Side-chain changes in a minibinder against a bacterial thioredoxin fold

The target was a bacterial thioredoxin-like fold domain-containing protein.

Target sequence: MKIELYRTILCPRCLLVSRALQKIVAHSPHLELETIEVATNLMRTRKAGIKTVPTIKIGNDVLTGLILTPRMIHRFIEKHLQDNDSGPT

Starting binder sequence: SSFEEEIEEVLKELGEEAEEYRELFEEFYKNFEKASEELAKKLKENGIPPEEVIKVLEEMGVEPEFVAKFKAILEKVYES

Folding the sequences together gives this model.
């Protein structure tokens, strides 16, 4: 499962998210992380519909907010691992 | 609404890992000018309009303090 992180080196809040994702991906060989610097990828960022940094994108779903905690990140990833089955509950 | 208050809430949740994250923030502040110069050089080499980048960073919620510091560095790099 591919995880995209939209962020900038100018954003200290993005450091927490980047570190948390690196730890998760390091222990999960079926996960891949791509980090996108928004300042050098303006068009890609706009086309993806990204409004704020940091933003985590899995498929067509995004997790964004002023502060993204490791707990929020884990829940978002876990949701998409389970939601691959498209359960109706 | 302050950045410092929200960081403090995150550090409380991290518990024992909070020190690692403080070290990351300290390194961010120490390296900001050099990292900003490197980013600005990439933007100049790619011909990206500096005013467009600044507007996007502001709209995406990058703190005004860091945007202002980056803008000054960006202007110096584009003048060279």
């Amino acid at each position: 499962m591919k995880i995209e992180l939209y962020r900038t080196i100018l954003c200290p809040r993005c450091l927490l998210v980047s570190r948390a994702l690196q730890k998760i991906v390091a222990h999960s060989p079926h996960l891949e992380l791509e980090t996108i610097e928004v300042a050098t990828n303006l068009m890609r960022t706009r086309k993806a519909g990204i409004k704020t940094v940091p933003t985590i994108k899995i498929g067509n779903d995004v997790l964004t907010g002023l502060i993204l905690t490791p707990r929020m990140i884990h829940r978002f990833i876990e949701k998409h691992l389970q939601d691959n089955d498209s359960g109706p509950t | 609404s302050s950045f410092e208050e929200e960081i403090e809430e995150v550090l409380k949740e991290l518990g024992e890992e909070a020190e690692e994250y403080r070290e990351l923030f300290e390194e961010f502040y120490k390296n900001f000018e050099k990292a900003s110069e490197e980013l600005a050089k990439k933007l100049k080499e790619n011909g990206i309009p500096p005013e467009e980048v600044i507007k996007v960073l502001e709209e995406m919620g990058v703190e005004p303090e860091f945007v202002a510091k980056f803008k000054a560095i960006l202007e110096k790099v584009y003048e060279s």

All structures here were modelled rather than measured, so every effect on binding is a prediction.

Step 1. The V10A, F28V, E63G variant was predicted to be a far worse binder than the starting design, which remained the incumbent. In the binder's second helix, Phe28 had covered the target's Leu10, Pro12 and Leu15, whereas valine reached only Leu15. Alanine in the first helix merely grazed the target's Ile67, and the loop glycine lost a salt bridge to the target's Arg13. Shrinking the nonpolar side chains probably left this hydrophobic surface poorly covered.

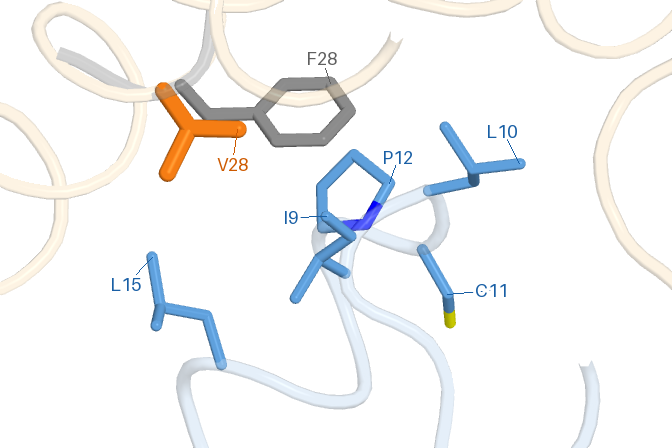
Close-up of F28V beside target Leu10, Pro12 and Leu15, with the old side chain gray, the new one orange and the target's residues blue. Dashes in these pictures mark polar contacts in a single prediction; some don't hold up in repeat predictions, and the text doesn't count them.

Step 2. Here L24T, F28Q and M60L together lowered predicted binding and were discarded. The binder's Gln28 hydrogen-bonded to the backbone of the target's Ile9 but gave up Leu10 and Pro12, plausibly a poor trade for an aromatic ring. Thr24, in the same helix, scarcely reached the target's Arg19. In the third helix, Leu60 kept methionine's backbone hydrogen bond to the target's Val53, while exchanging contact with Thr45 for Ile50 and Lys51.

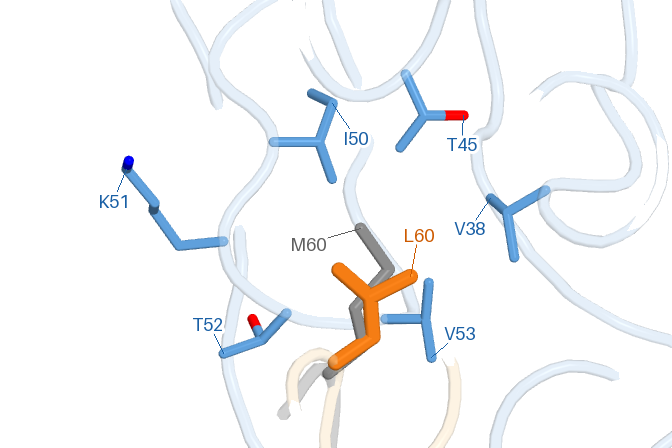
M60L with target Val38, Thr45, Ile50, Lys51, Thr52 and Val53.

Step 3. Y21R, L39K and F70L were expected to weaken binding greatly and were not kept. The model could not place this binder reliably, so only the old contacts offered clues. The binder's Tyr21 had rested on the target's Leu16, and Phe70, in the fourth helix, on Leu10. Leu39, in the second helix, had lain against the target's Ile9, Leu10, Glu37 and Ala39, a mostly nonpolar site where lysine's charge might be costly to bury.

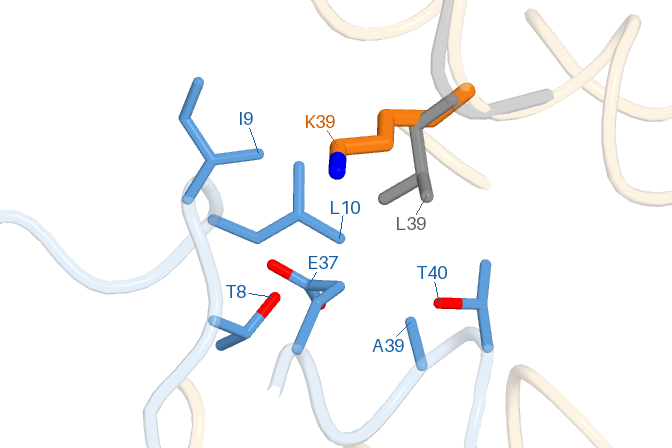
L39K with target Ile9, Leu10, Glu37 and Ala39.

Step 4. After F3M, E26D and A35M, the modelled interface was plausibly about as stable as before, and the incumbent stood. Near the binder's amino terminus, methionine lost the contacts of Phe3 with the target's Pro12 and Arg13, and the binder's Leu14 also left the target's Pro70. Met35 reached the target's Ile9 more fully than alanine had, while position 26 made no lasting contact in either form. These effects were either small or offsetting.

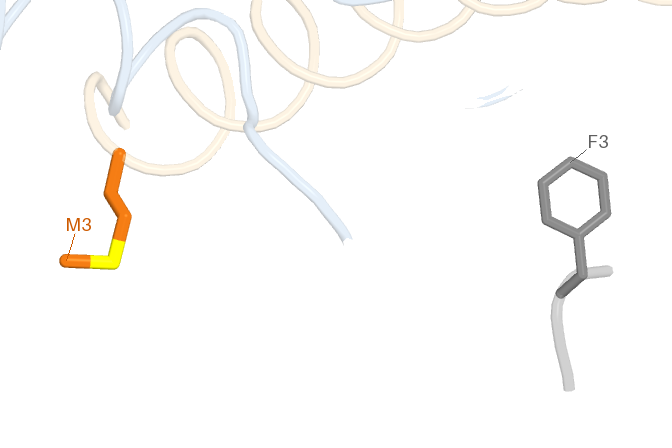
F3M, with the old binder laid onto the new pose and no target residue near enough to be drawn.

Step 5. The F25M, E63D, F70L variant was computed to be a worse binder than the incumbent and was set aside. In the binder's second helix, Phe25 had spanned the target's Pro12 and Leu16, but methionine held only Pro12. The shorter Asp63 did not maintain the salt bridge to the target's Arg13, although Leu70 still met the target's Leu10. Thinner nonpolar coverage and the lost ion pair could each have contributed.

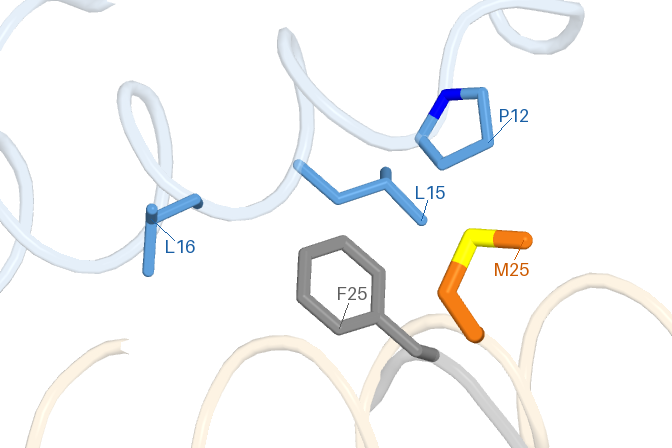
F25M with target Pro12, Leu15 and Leu16.

Step 6. L24V, L39A and L43H sharply lowered predicted binding and were dropped. The binder's Val24 added contacts with the target's Leu15 and Leu16, and His43, further along the second helix, retained leucine's contacts with the target's Ala39 and Thr40. The conspicuous loss came at binder position 39, where alanine only brushed the target's Ile9. A methyl group was probably too small for the space leucine had filled.

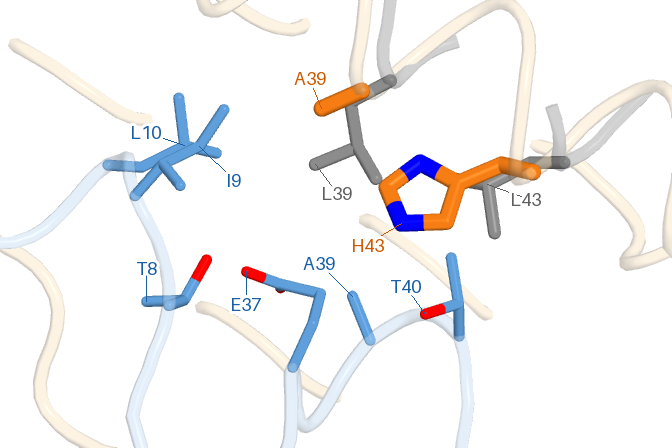
L39A and L43H with target Ile9, Leu10, Glu37, Ala39 and Thr40.

Step 7. F28L, L43F and L57I were expected to weaken binding severely, leaving the incumbent in place. No dependable arrangement of the complex emerged. All three changes preserved hydrophobicity but altered shape, including at the binder's Leu57, which had met the target's Thr8 and Leu10 from the third helix. Another setback involving the binder's Phe28 suggested that its broad ring mattered, though the accompanying changes prevented firm attribution.

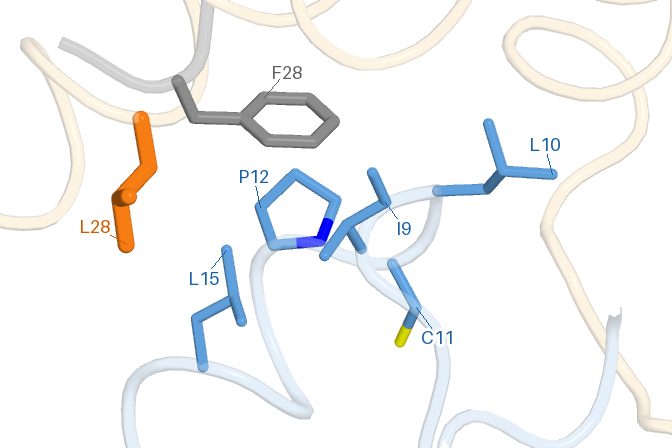
F28L with target Leu10, Cys11, Pro12 and Leu15.

Step 8. With E20Q, L39D and F66M, the predicted interface was plausibly far less stable, and the variant was rejected. Its position on the target was again uncertain. The binder's Glu20 had formed a salt bridge with the target's Lys23, which neutral glutamine could not reproduce, and Phe66 had contacted the target's Pro12. Aspartate at binder position 39 would have brought negative charge to a largely nonpolar site beside the target's Glu37, a likely mismatch.

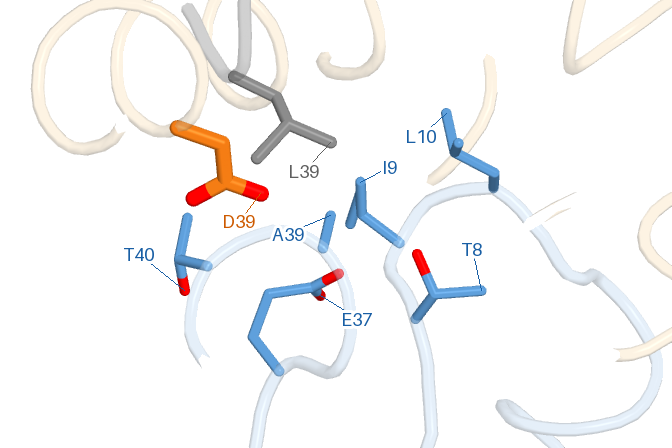
L39D with target Ile9, Leu10, Glu37 and Ala39.

Step 9. The E13A, A35I, S36A variant was predicted to bind about as well as the incumbent and did not replace it. Alanine in the binder's first helix lost glutamate's contact with the target's Thr69. In the second helix, Ile35 settled against the target's Ile9, while position 36 stayed marginal. The binder's Leu57 and Val62 both slipped from the target's Leu10. As in step 4, enlarging position 35 brought no evident net gain.

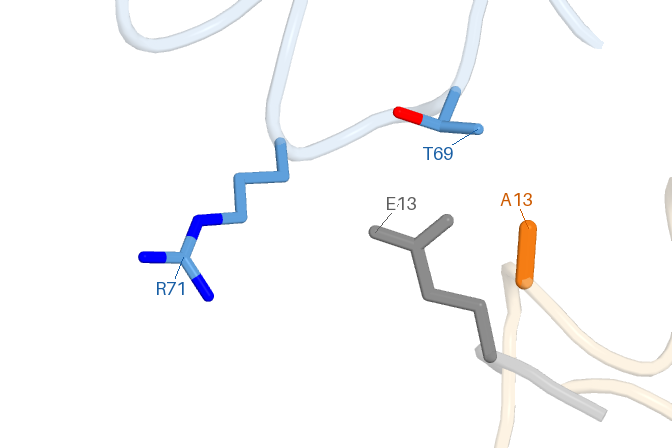
E13A with target Thr69 and Arg71.

Step 10. Here V10I, V56F and E63N raised predicted binding, and the variant became the incumbent. In the binder's third helix, Val56 had reached only the target's Leu42, whereas phenylalanine also covered Val38, Thr45 and Arg46. Ile10 kept the target's Ile67 and added Arg13. Asn63 lost the salt bridge to that arginine, but the binder's Glu6 formed one instead. The larger nonpolar side chains probably filled the interface better, although neither was tested alone.

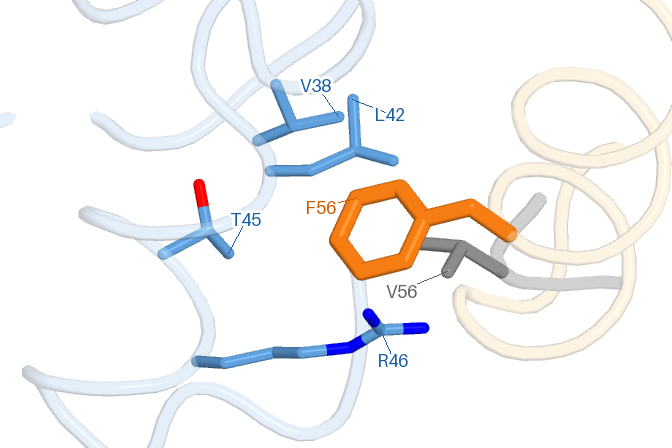
V56F with target Val38, Leu42, Thr45 and Arg46.

Step 11. I10L, S36A and F66M were expected to leave binding roughly as it was and were not adopted. The binder's Leu10 retained the target's Arg13 and Ile67 and added Leu16, suggesting that either leucine or isoleucine could serve there. Binder positions 36 and 66 touched the target only lightly before and after. This tolerance of F66M made it a less likely cause of the result in step 8.

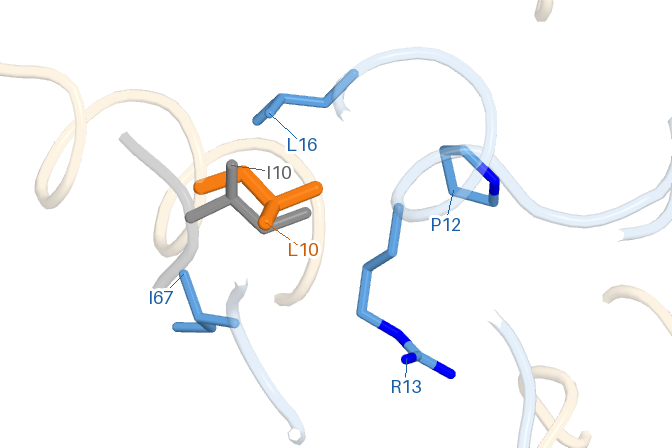
I10L with target Pro12, Arg13, Leu16 and Ile67.

Step 12. Following F3E, E13L and L24M, the computed interface was plausibly about as stable as before, so the incumbent was retained. The binder's Glu3 lost phenylalanine's contact with the target's Pro12, and Leu13 met the target's Ile67 as glutamate had. Met24 added the target's Leu16 to Leu15 and Arg19. Binder positions 3 and 13 had each now accepted quite different side chains, implying that neither was an anchor.

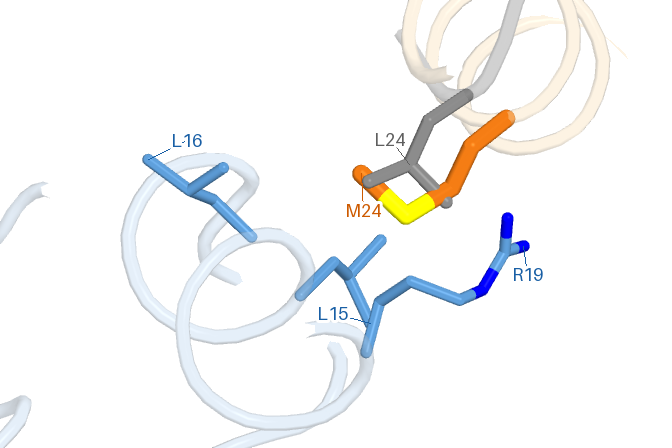
L24M with target Leu15, Leu16 and Arg19.

Step 13. The L24Y, M60I, V62K variant was modelled as a much worse binder than the incumbent and was discarded. The binder's Tyr24 kept leucine's partners, but Ile60 lost the target's Lys51 and the backbone hydrogen bond to Val53, perhaps because branching near the main chain hindered close approach. In the adjoining binder loop, Lys62 met the target's Thr8 instead of Leu10, giving up a nonpolar contact. A new salt bridge between the binder's Glu9 and the target's Arg13 evidently did not compensate.

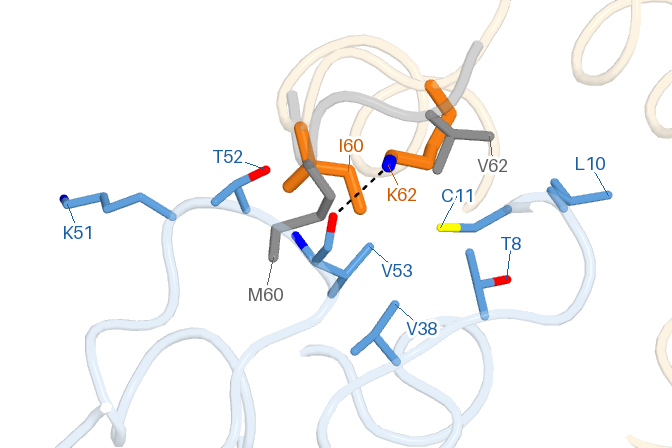
M60I and V62K with target Thr8, Leu10, Lys51, Thr52 and Val53.

Step 14. E33D, P49S and F66L raised predicted binding and were carried forward in a new incumbent. In the binder's fourth helix, Phe66 had by now only skimmed the target's Leu10 and Pro12, whereas leucine sat against Pro12, possibly a better fit. Position 33, in the second helix, and position 49, in a loop, made no sustained contact with the target, so the contacts could not reveal their share of the gain.

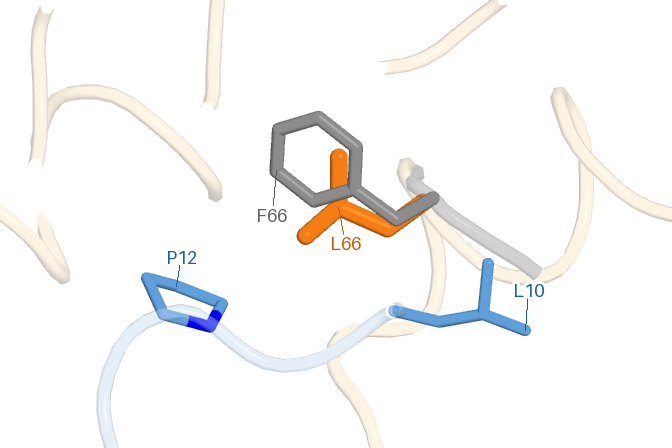
F66L with target Leu10 and Pro12.

Step 15. L24D, Y29I and L43V, all in the binder's second helix, were expected to improve binding and also entered the incumbent. Asp24 preserved contact with the target's Leu15 and Arg19 and added a salt bridge to Arg19, offering a complementary charge that the earlier replacements there had lacked. Position 29 stayed clear of the target. The smaller Val43 made only slight contact, while the binder's Ile48 came against the target's Thr40 and Leu42. Either the ion pair or this repacking could have explained the gain.

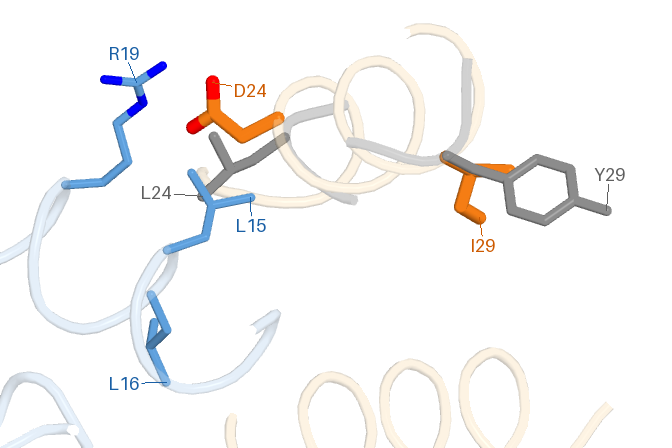
L24D and Y29I with target Leu15, Leu16 and Arg19.

Step 16. After N46K, N63D and A72P, the predicted interface was plausibly less stable, and the changes were dropped. At the end of the binder's second helix, Lys46 gained a hydrogen bond to the backbone of the target's Thr40, which asparagine had only grazed. Positions 63 and 72 had no persistent target contact before or after. The contacts therefore did not explain the decline, but proline, lacking an amide hydrogen, may have disrupted the binder's fourth helix.

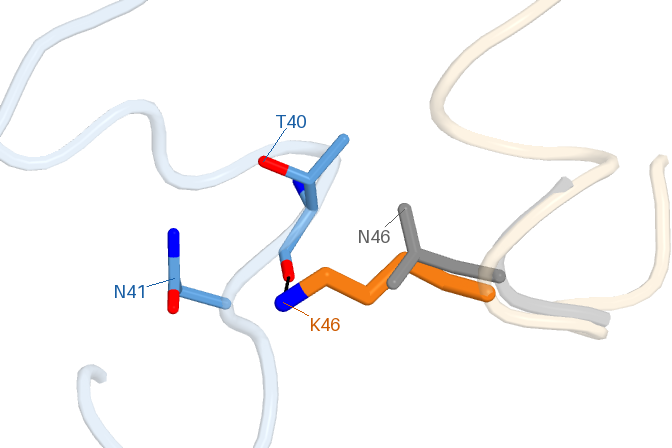
N46K with target Thr40 and Asn41.

Step 17. The E17D, F56Y, V62L variant was predicted to bind far worse than the incumbent and was rejected. The binder's Tyr56 no longer met the target's Val38, and Asp17 lost a faint contact with the target's Pro70. Leu62 reached the target's Thr8 as well as Leu10, while the binder's Leu57 lost both, suggesting crowding. The salt bridge between the binder's Glu59 and the target's Arg46 also disappeared. The added hydroxyl, the bulkier loop residue or both may have unsettled the third helix.

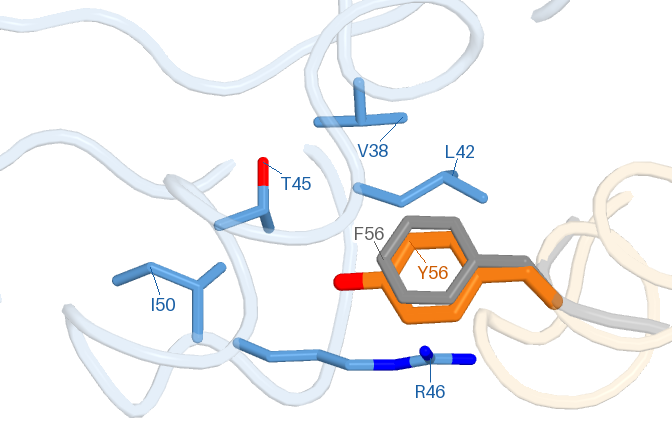
F56Y with target Val38, Leu42, Thr45 and Arg46.

The best design overall came from step 15 and combined V10I, L24D, Y29I, E33D, L43V, P49S, V56F, E63N and F66L. It had a confidently modelled interface and was predicted to bind far better than the starting design.

Final binder sequence: SSFEEEIEEILKELGEEAEEYREDFEEFIKNFDKASEELAKKVKENGISPEEVIKFLEEMGVNPELVAKFKAILEKVYES

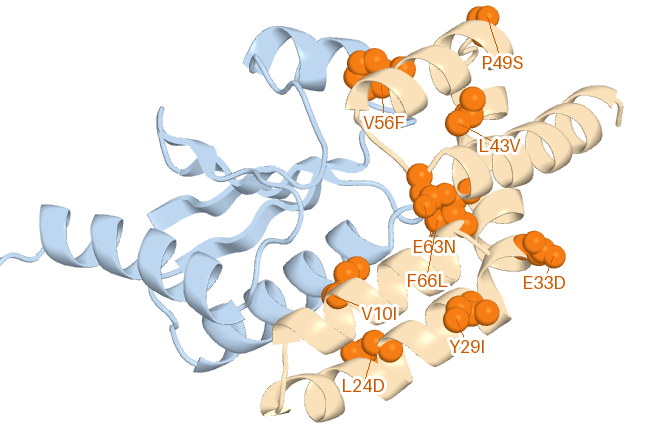
The whole final complex, with the target pale blue, the binder pale orange and side chains that differ from the start as orange spheres.

Because changes always came in groups, the preferences at single positions remained inferences. The predictions favored close nonpolar coverage of the target's Leu10, Pro12, Leu15 and Leu16, with aromatic rings at binder positions 21, 25, 28, 32 and 70, leucine at 39, 57 and 66, and isoleucine or leucine at 10. Against the target's Val38, Leu42 and Thr45 they favored Phe56, with Met60 nearby forming a backbone hydrogen bond to the target's Val53, and a compact Val62 facing the target's Leu10. Around these contacts, the favored design paired the binder's Glu6, Glu20, Asp24 and Glu59 with the target's Arg13, Lys23, Arg19 and Arg46, respectively.

Binder positions 3, 13, 35 and 36 appeared tolerant. The predictions argued against replacing the binder's Phe28 or Met60, shrinking or charging Leu39, enlarging positions 43 or 62, adding a hydroxyl to Phe56, and placing proline in the fourth helix.